Mutating an antibody Fv against a muconolactone isomerase domain protein

The starting design was an antibody Fv that sat against a mostly helical face of its target, a muconolactone isomerase domain-containing protein from Rhodobacterales. All structures and outcomes here came from computation, not from experimental measurement.

Target sequence: MQMLCQIDTPDYASWKTAFDDDYEERMQAGLSQLQIWRDADHGSTVLVLFEVNDRKRAEAWIAKEQGFGGAMTCTFLETV

Starting design: VH: QVQLVQSGAELKKPGSSVKVSCKASGYNFTDYIMNWVKQAPGQGLEWIGRIVPVKDKTHYNQDFKDKATLTVDKSTNTAYMELSSLRSEDTAVYYCARNLYRILGDWGQGTLVTVSS VL: DIQMTQSPSTLSASVGDRVTITCKASENIYKAVSWYQQKPGKAPKLLIYGASNLQTGVPSRFSGSGSGTDFTLTISSLQPDDFATYYCGQSFSRPWTFGQGTKVEVK

The two are predicted to dock like this:
């Protein structure tokens, strides 16, 4: 199961530092980063794709990750 | 229910060391990060550092880098903090606290370490 | 390091009062702030996380607000159980840091 998160941040550098510092917390949530992108036309938008190893812990991480310098929305995905 | 039970109070002489334990129960110990926090008498809270049990990875507040050593014993679900070269300013209550992500949601009862000459 | 400055340091209040405690961060921490309650001889207890989210089991008279650098903890109607010391803490950047505390005491 994968999860795609969109983060809208006005300050990519500050966001990226906070995001990188969150690595061990994401491991705690059973999340492994597969890819990260910046929107090529809108530099304030970041997309991150995760492998989800525990959906309940991922949901808890989403609920508690309220302070990384951007609005974050996540969509859980199944392969079709 | 989550419980963090710390070892008892310690009375130490300057220059010695102490090892404080924090035994965890009610959750999967290796799935959560353990933090340590200092509170000197009548003072506020100071973050010492944290340990990631599954990898034995640590991160220290620079102020404690040469003072504190964090370890875990995964077979007993116990986190340890060792304080070296004790001085009077190391007199404090020390807490273990479990991360719920970036949040310190569960705390041990505290361990008083007193350093007196 | 990010400094967290609380005010006031001490607050005298009566049961039923509306209590407001403020916390200022030395730089933008967005909403990466938590509020803790501590009673003498006890460990801190989490009240609020992410600036405004109420921890499970915490009474609804507690609320938090703010973003950026300025944050507020409010107790809408102070109860006898609420006389304690309150700390804000930031988890945006390591080392994680706390305000110096606000003691709420009986008037």
């Amino acid at each position: 199961m994968q999860m795609l998160c969109q983060i809208d941040t006005p300050d990519y550098a500050s966001w990226k530092t906070a995001f990188d510092d969150d690595y061990e917390e994401r491991m705690q949530a059973g999340l492994s980063q597969l890819q990260i992108w910046r929107d090529a036309d809108h530099g304030s938008t970041v997309l991150v794709l995760f492998e989800v190893n525990d959906r309940k812990r991922a949901e808890a991480w989403i609920a508690k990750e309220q302070g990384f310098g951007g609005a974050m929305t996540c969509t859980f995905l199944e392969t079709v | 229910q989550v419980q963090l039970v710390q070892s008892g109070a310690e009375l130490k002489k300057p220059g010695s060391s102490v090892k404080v334990s924090c035994k965890a129960s009610g959750y999967n110990f290796t799935d959560y990060i353990m933090n340590w926090v200092k509170q000197a008498p009548g003072q506020g809270l100071e973050w010492i550092g944290r340990i990631v049990p599954v990898k034995d990875k640590t991160h220290y507040n620079q102020d404690f880098k040469d003072k504190a050593t964090l370890t875990v014993d995964k077979s007993t679900n116990t986190a340890y903090m060792e304080l070296s070269s004790l001085r009077s300013e190391d007199t404090a209550v020390y807490y273990c606290a479990r991360n719920l992500y970036r949040i310190l949601g569960d705390w041990g009862q505290g361990t008083l370490v007193t350093v007196s000459s | 390091d990010i400094q967290m400055t609380q005010s006031p340091s001490t607050l005298s209040a009566s049961v039923g009062d509306r209590v407001t405690i403020t916390c200022k961060a030395s730089e933008n921490i967005y909403k990466a702030v938590s509020w803790y309650q501590q009673k003498p001889g006890k460990a801190p207890k989490l009240l609020i996380y992410g600036a405004s989210n109420l921890q499970t089991g915490v009474p609804s008279r507690f609320s938090g607000s703010g973003s950026g650098t300025d944050f507020t903890l409010t107790i809408s109607s102070l109860q006898p159980d609420d006389f304690a010391t309150y700390y804000c803490g930031q988890s945006f950047s390591r080392p994680w840091t706390f305000g110096q505390g606000t003691k709420v005491e009986v008037k």

H: and L: mark the binder's heavy and light chains, and target residues have no prefix. Numbering is sequential along each chain.

The binder met an acidic patch with basic side chains: H:R50 paired with E24 and E25, H:K57 with E24, H:R102 with D22, and L:R94 with D21. From CDR-H3, the third heavy-chain binding loop, H:Y101 lay against A29, A60, W61 and K64. Each variant was made from and compared with the baseline, the best design so far.

The short version for H:R102H + L:Y49Q was much worse predicted binding. The arginine had paired with D22 and touched E25 and F68, while the framework tyrosine had rested on K64. The variant could not be placed reliably on the target. A shorter, mostly neutral histidine may have served the acidic patch poorly.

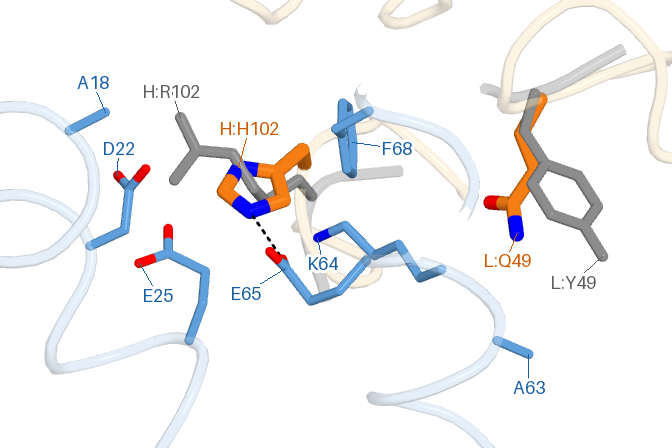
H:R102H + L:Y49Q near D22, E25, K64 and F68, with old side chains gray, new ones orange and target residues blue. The close-ups each come from a single predicted structure, whose polar contacts are dashed; the description keeps to bonds found in a majority of the models.

The predicted affinity conferred by H:K55I + L:G50S far exceeded the baseline's. Isoleucine kept the contact with M27, plausibly suiting that nonpolar side chain better than lysine had. Serine added a hydrogen bond to the K64 backbone, where glycine had made no lasting contact. Either could explain the gain, and both entered the baseline.

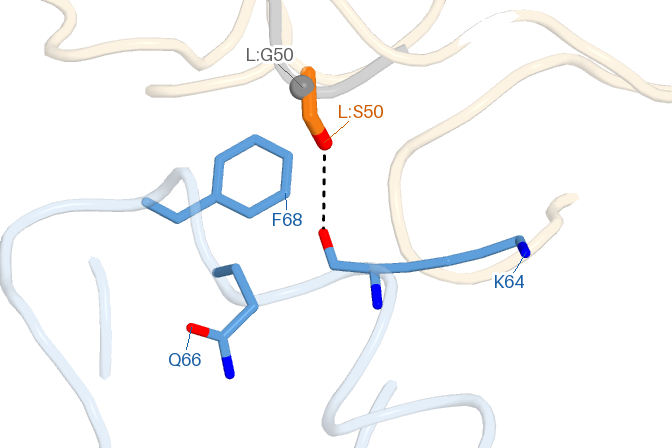
L:G50S near K64, Q66 and F68.

The computed binding call for H:Y101R + L:F92L was a large loss. The tyrosine had spanned E25, Q28, A29, A60, W61 and K64, and the phenylalanine had leaned on A18. No dependable binding mode emerged. A flexible, charged arginine was probably a poor substitute for a broad ring on this partly nonpolar surface.

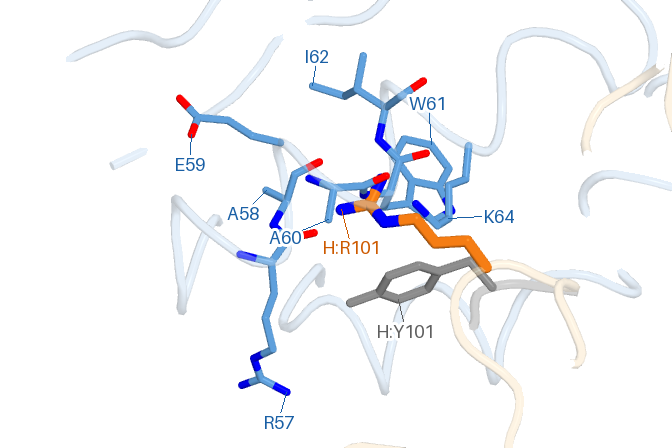
H:Y101R laid onto the earlier design's pose, near R57, A60, W61 and K64.

In short, H:Y101D + L:S50L was predicted to bind much worse. Aspartate put a small acid in place of the ring beside W61 and E25, and leucine lacked the hydroxyl that had bonded to the K64 backbone. The variant's position was uncertain, so lost packing and charge repulsion were only possible causes.

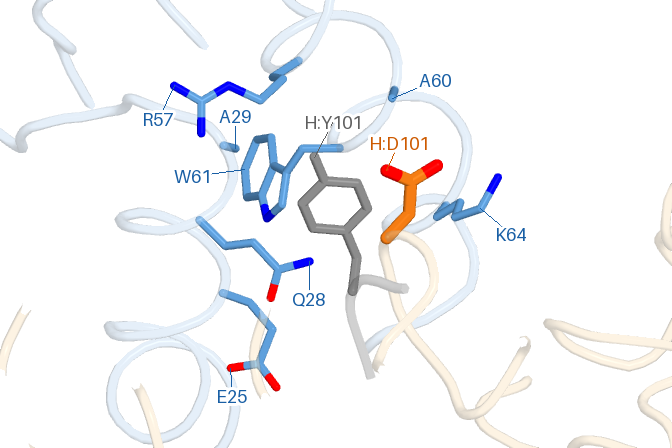
H:Y101D laid onto the earlier design's pose, near E25, Q28, W61 and K64.

The modelled affinity of H:I33L + L:I29L trailed far behind the baseline's. H:L33 still touched E24 but lost isoleucine's contact with E25 and the backbone hydrogen bond to Q28. L:I29 had only grazed G67, and its replacement made no stable contact. New contacts elsewhere with R57, E65 and Q66 did not compensate, suggesting that side-chain branching mattered to the fit.

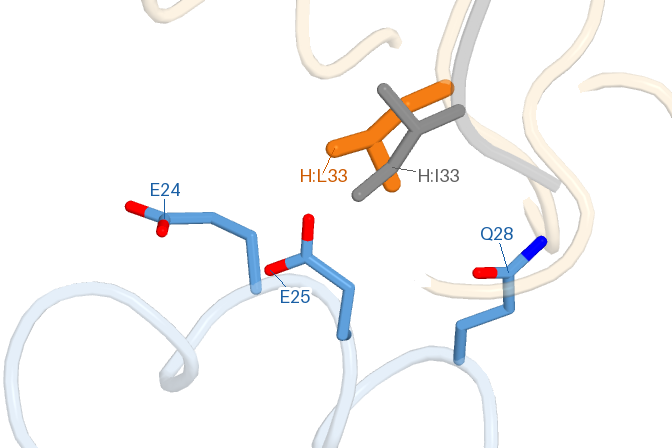
H:I33L near E24, E25 and Q28.

For L:S50G + L:R94I, the predicted call was a heavy loss. The mutations removed side chains that had hydrogen-bonded to the backbones of K64 and D21, and no trustworthy complex resulted. The starting design had been placed successfully with that glycine, which cast some suspicion on L:R94I.

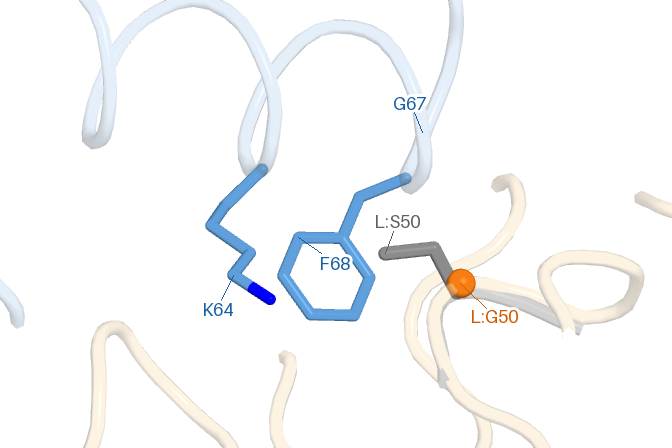
L:S50G near K64, G67 and F68.

The short version for H:Y101R + L:R94I was far weaker expected binding. The ring against W61 and the bond to the D21 backbone were both given up, and the binder's placement was unresolved. Net charge was unchanged, suggesting that an arginine's location mattered more than the total charge.

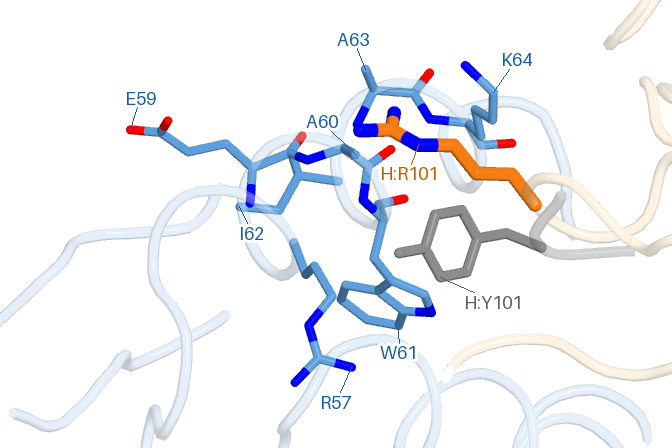
H:Y101R laid onto the earlier design's pose, beside A60, W61 and K64.

The affinity predicted for L:F92Y + L:R94I fell far below the baseline's. Tyrosine added a hydroxyl to the ring beside nonpolar A18, while isoleucine's side chain could not hydrogen-bond to D21. With no reliable structure, the two effects could not be separated.

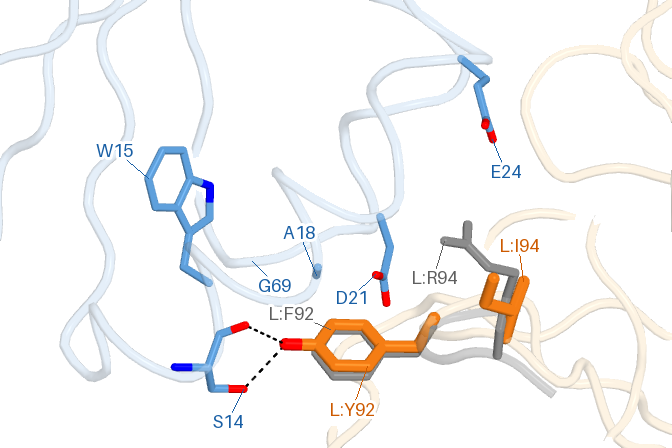
L:F92Y + L:R94I near S14, A18 and D21.

The modelled call for H:L100V + L:R94P was a large loss. The leucine had only brushed Q28 and K64, whereas the arginine had held the D21 backbone. Proline could not donate that hydrogen bond and may also have distorted the loop, though the complex was too uncertain to show this.

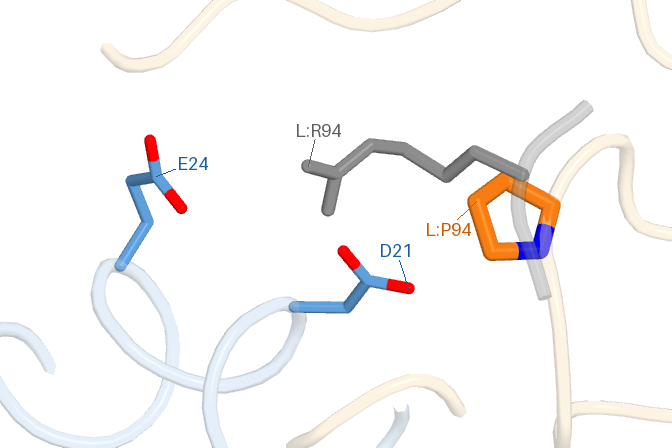
L:R94P near D21 and E24.

Put briefly, H:N99Q + H:R102H was predicted to bind far worse. Glutamine preserved the hydrogen bonds to E25 and Q28. Histidine hydrogen-bonded to D22 and E65 but lacked arginine's salt bridge to D22 and its bond to the A18 backbone. H:Y32 and H:I33 also lost contacts with Q28, although H:Y101 gained hydrogen bonds. The new bonds apparently could not replace the charge pairing and original fit.

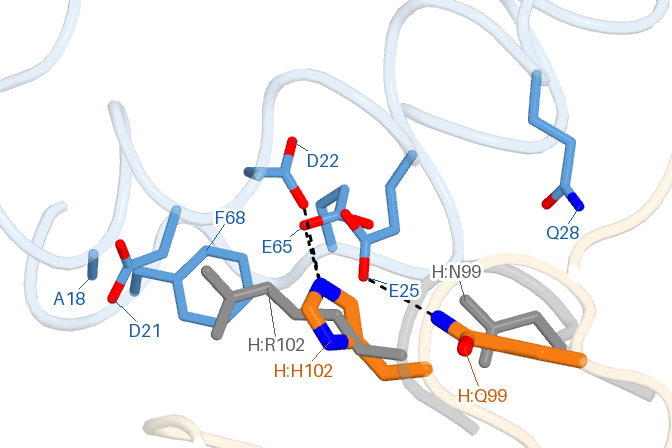
H:N99Q + H:R102H near A18, D22, E25, Q28 and E65.

The computed affinity of H:Y32S + H:R102A lagged far behind the baseline's. Small side chains replaced the ring on Q28 and the arginine that had reached A18, D22 and E25. No convincing arrangement was found, plausibly because both contact surface and a complementary charge had gone.

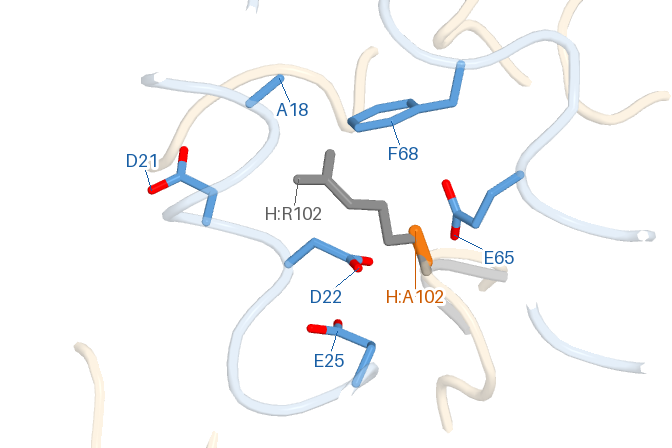
H:R102A near A18, D22, E25 and E65.

The binding call for H:I55K + L:K31M was a large predicted loss. A charge returned beside M27, and methionine replaced a lysine that had lain against G67 with a backbone-to-backbone hydrogen bond. The variant had no well-defined position. Methionine could in principle make that bond, and the starting design had carried H:K55, so the contacts did not fully explain this.

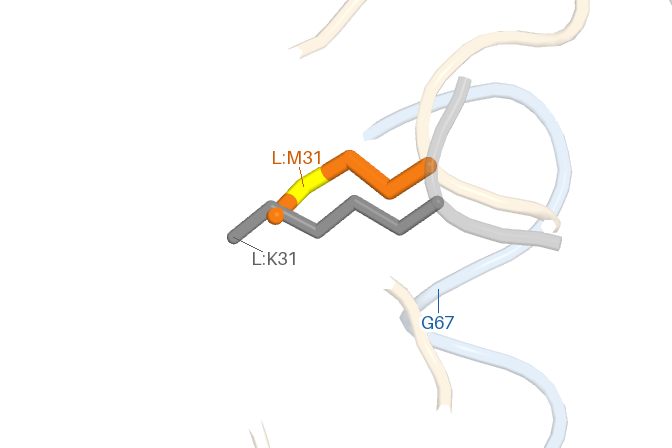
L:K31M near G67.

The short version for H:D31T + L:S91A was better predicted binding. Threonine stayed against R57 but gave up aspartate's salt bridge, and neither residue at L:91 made a persistent target contact. Elsewhere, H:N99 gained a hydrogen bond to Q28 and H:I33 lost touch with E25. The direct contacts did not explain the gain, which may have reflected a small resettling of the loops. Both mutations joined the baseline.

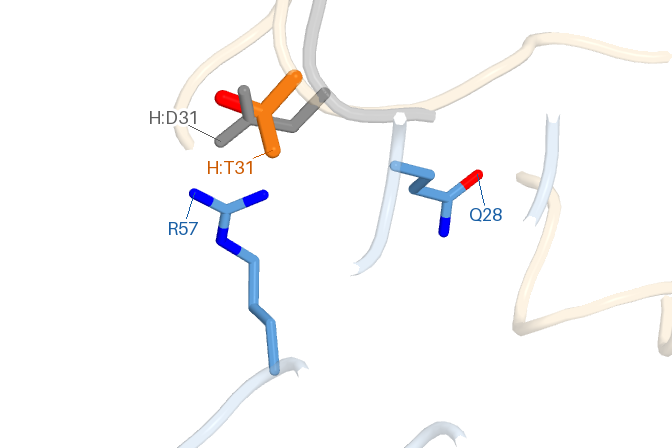
H:D31T near Q28 and R57.

The expected affinity of H:L100V + L:S50G was far below the new baseline's. Leucine had rested on K64, but the shorter valine only skimmed it, and glycine lost the bond to its backbone. Hydrogen bonds from H:I33 and H:N99 to Q28 also disappeared. Despite new contacts elsewhere, a looser hold around K64 and Q28 seemed a reasonable explanation.

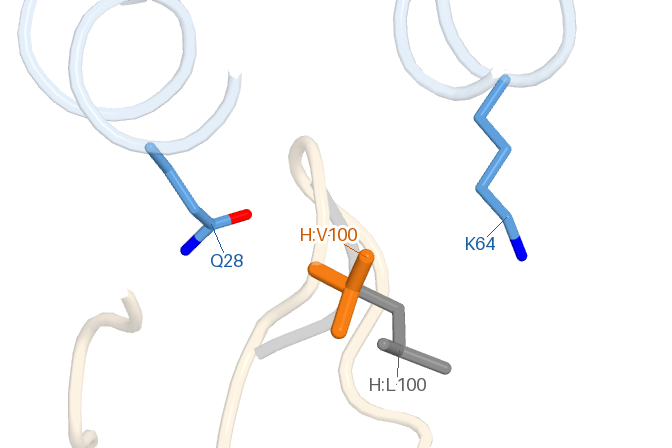
H:L100V near Q28 and K64.

The computed call for H:L100F + L:F92Y was a steep loss. A bulkier ring replaced the leucine on K64, and a hydroxyl was added to a phenylalanine that now scarcely reached A18. The binder could not be positioned with confidence, so crowding remained a guess.

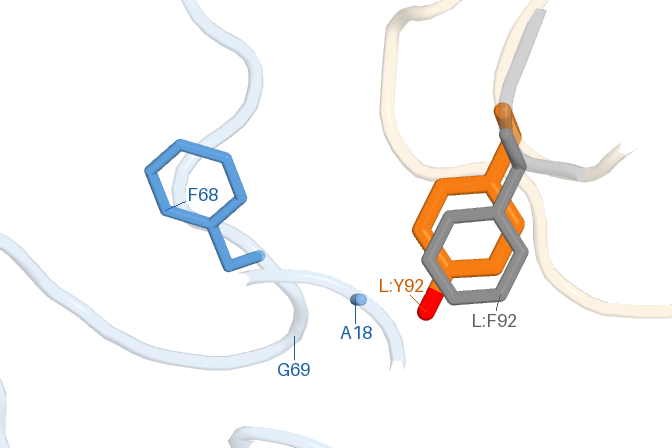
L:F92Y near A18, F68 and G69.

In brief, H:Y32L + H:K57L was expected to bind much worse. H:L32 lost the tyrosine's contact with Q28, and H:L57 touched E24 without lysine's salt bridge. H:H59 gained a hydrogen bond to E24, but H:T31 left R57 and the bonds around Q28 were rearranged. Leucines probably suited these polar partners poorly.

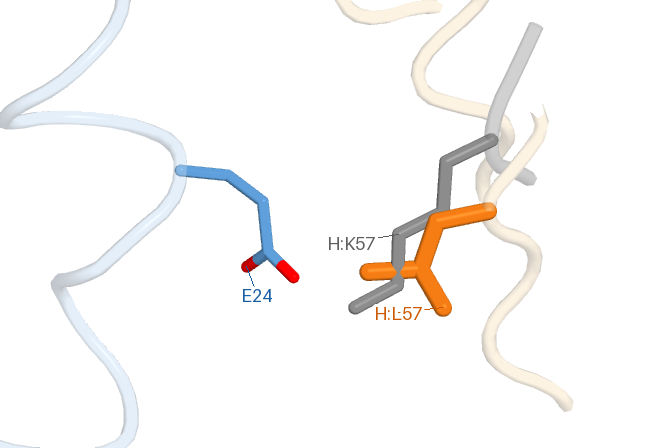
H:K57L near E24.

The predicted affinity conferred by H:L100F + H:Y101D fell far short of the baseline's. Both original residues had lain against K64, with the tyrosine extending across to W61 and E25. No credible complex emerged, suggesting that a ring one position earlier could not stand in for the tyrosine.

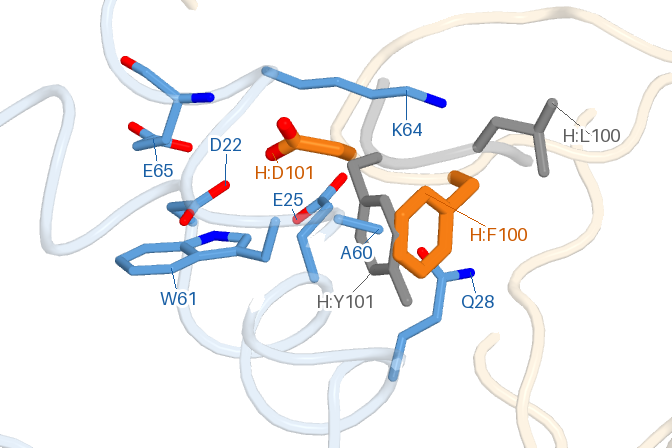
H:L100F + H:Y101D near E25, Q28, W61 and K64.

The modelled binding call for H:T31Y + H:V52T was a loss. Tyrosine kept the contact with R57, and threonine kept valine's contact with E24. H:H59 exchanged packing against E24 for a hydrogen bond, and L:R94 regained its salt bridge with D21. These contacts offered no clear reason for the decline.

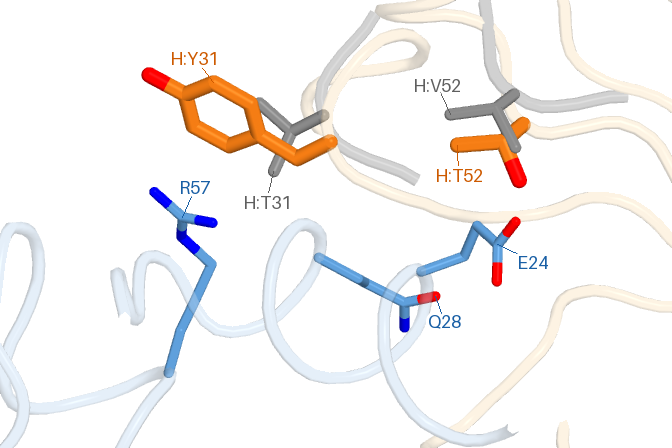
H:T31Y + H:V52T near E24, Q28 and R57.

The best design overall carried H:D31T + H:K55I + L:G50S + L:S91A. It was predicted to bind far better than the start, with moderate confidence in its modelled interface.

Final design: VH: QVQLVQSGAELKKPGSSVKVSCKASGYNFTTYIMNWVKQAPGQGLEWIGRIVPVIDKTHYNQDFKDKATLTVDKSTNTAYMELSSLRSEDTAVYYCARNLYRILGDWGQGTLVTVSS VL: DIQMTQSPSTLSASVGDRVTITCKASENIYKAVSWYQQKPGKAPKLLIYSASNLQTGVPSRFSGSGSGTDFTLTISSLQPDDFATYYCGQAFSRPWTFGQGTKVEVK

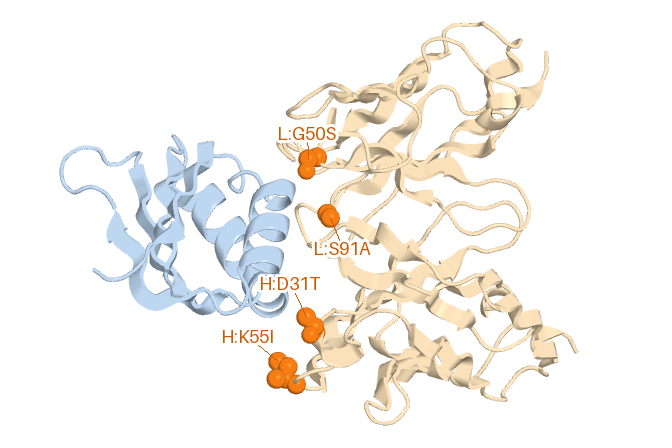
The whole final complex, with the target pale blue, the binder pale orange and side chains that differ from the start as orange spheres.

Because mutations came in pairs, the preferences at single positions remained inferences. The predictions favored basic side chains facing the target's acids: H:R50 and H:K57 at E24, H:R102 between D22 and E65, and L:R94 at the D21 backbone. They favored tyrosine at H:101 across A29, A60 and W61, with H:Y32, H:I33 and H:N99 holding Q28. Around K64, they favored packing from H:L100, H:I103 and L:Y49, plus a small hydrogen-bonding serine at L:50. Nonpolar isoleucine at H:55 appeared to suit M27, and threonine at H:31 with alanine at L:91 did well without a salt bridge to R57. The changes to avoid, on these predictions, were putting a charge at H:101, removing the arginine at H:102 or L:94, resizing H:L100, and disturbing the residues around Q28, even with substitutions that looked conservative.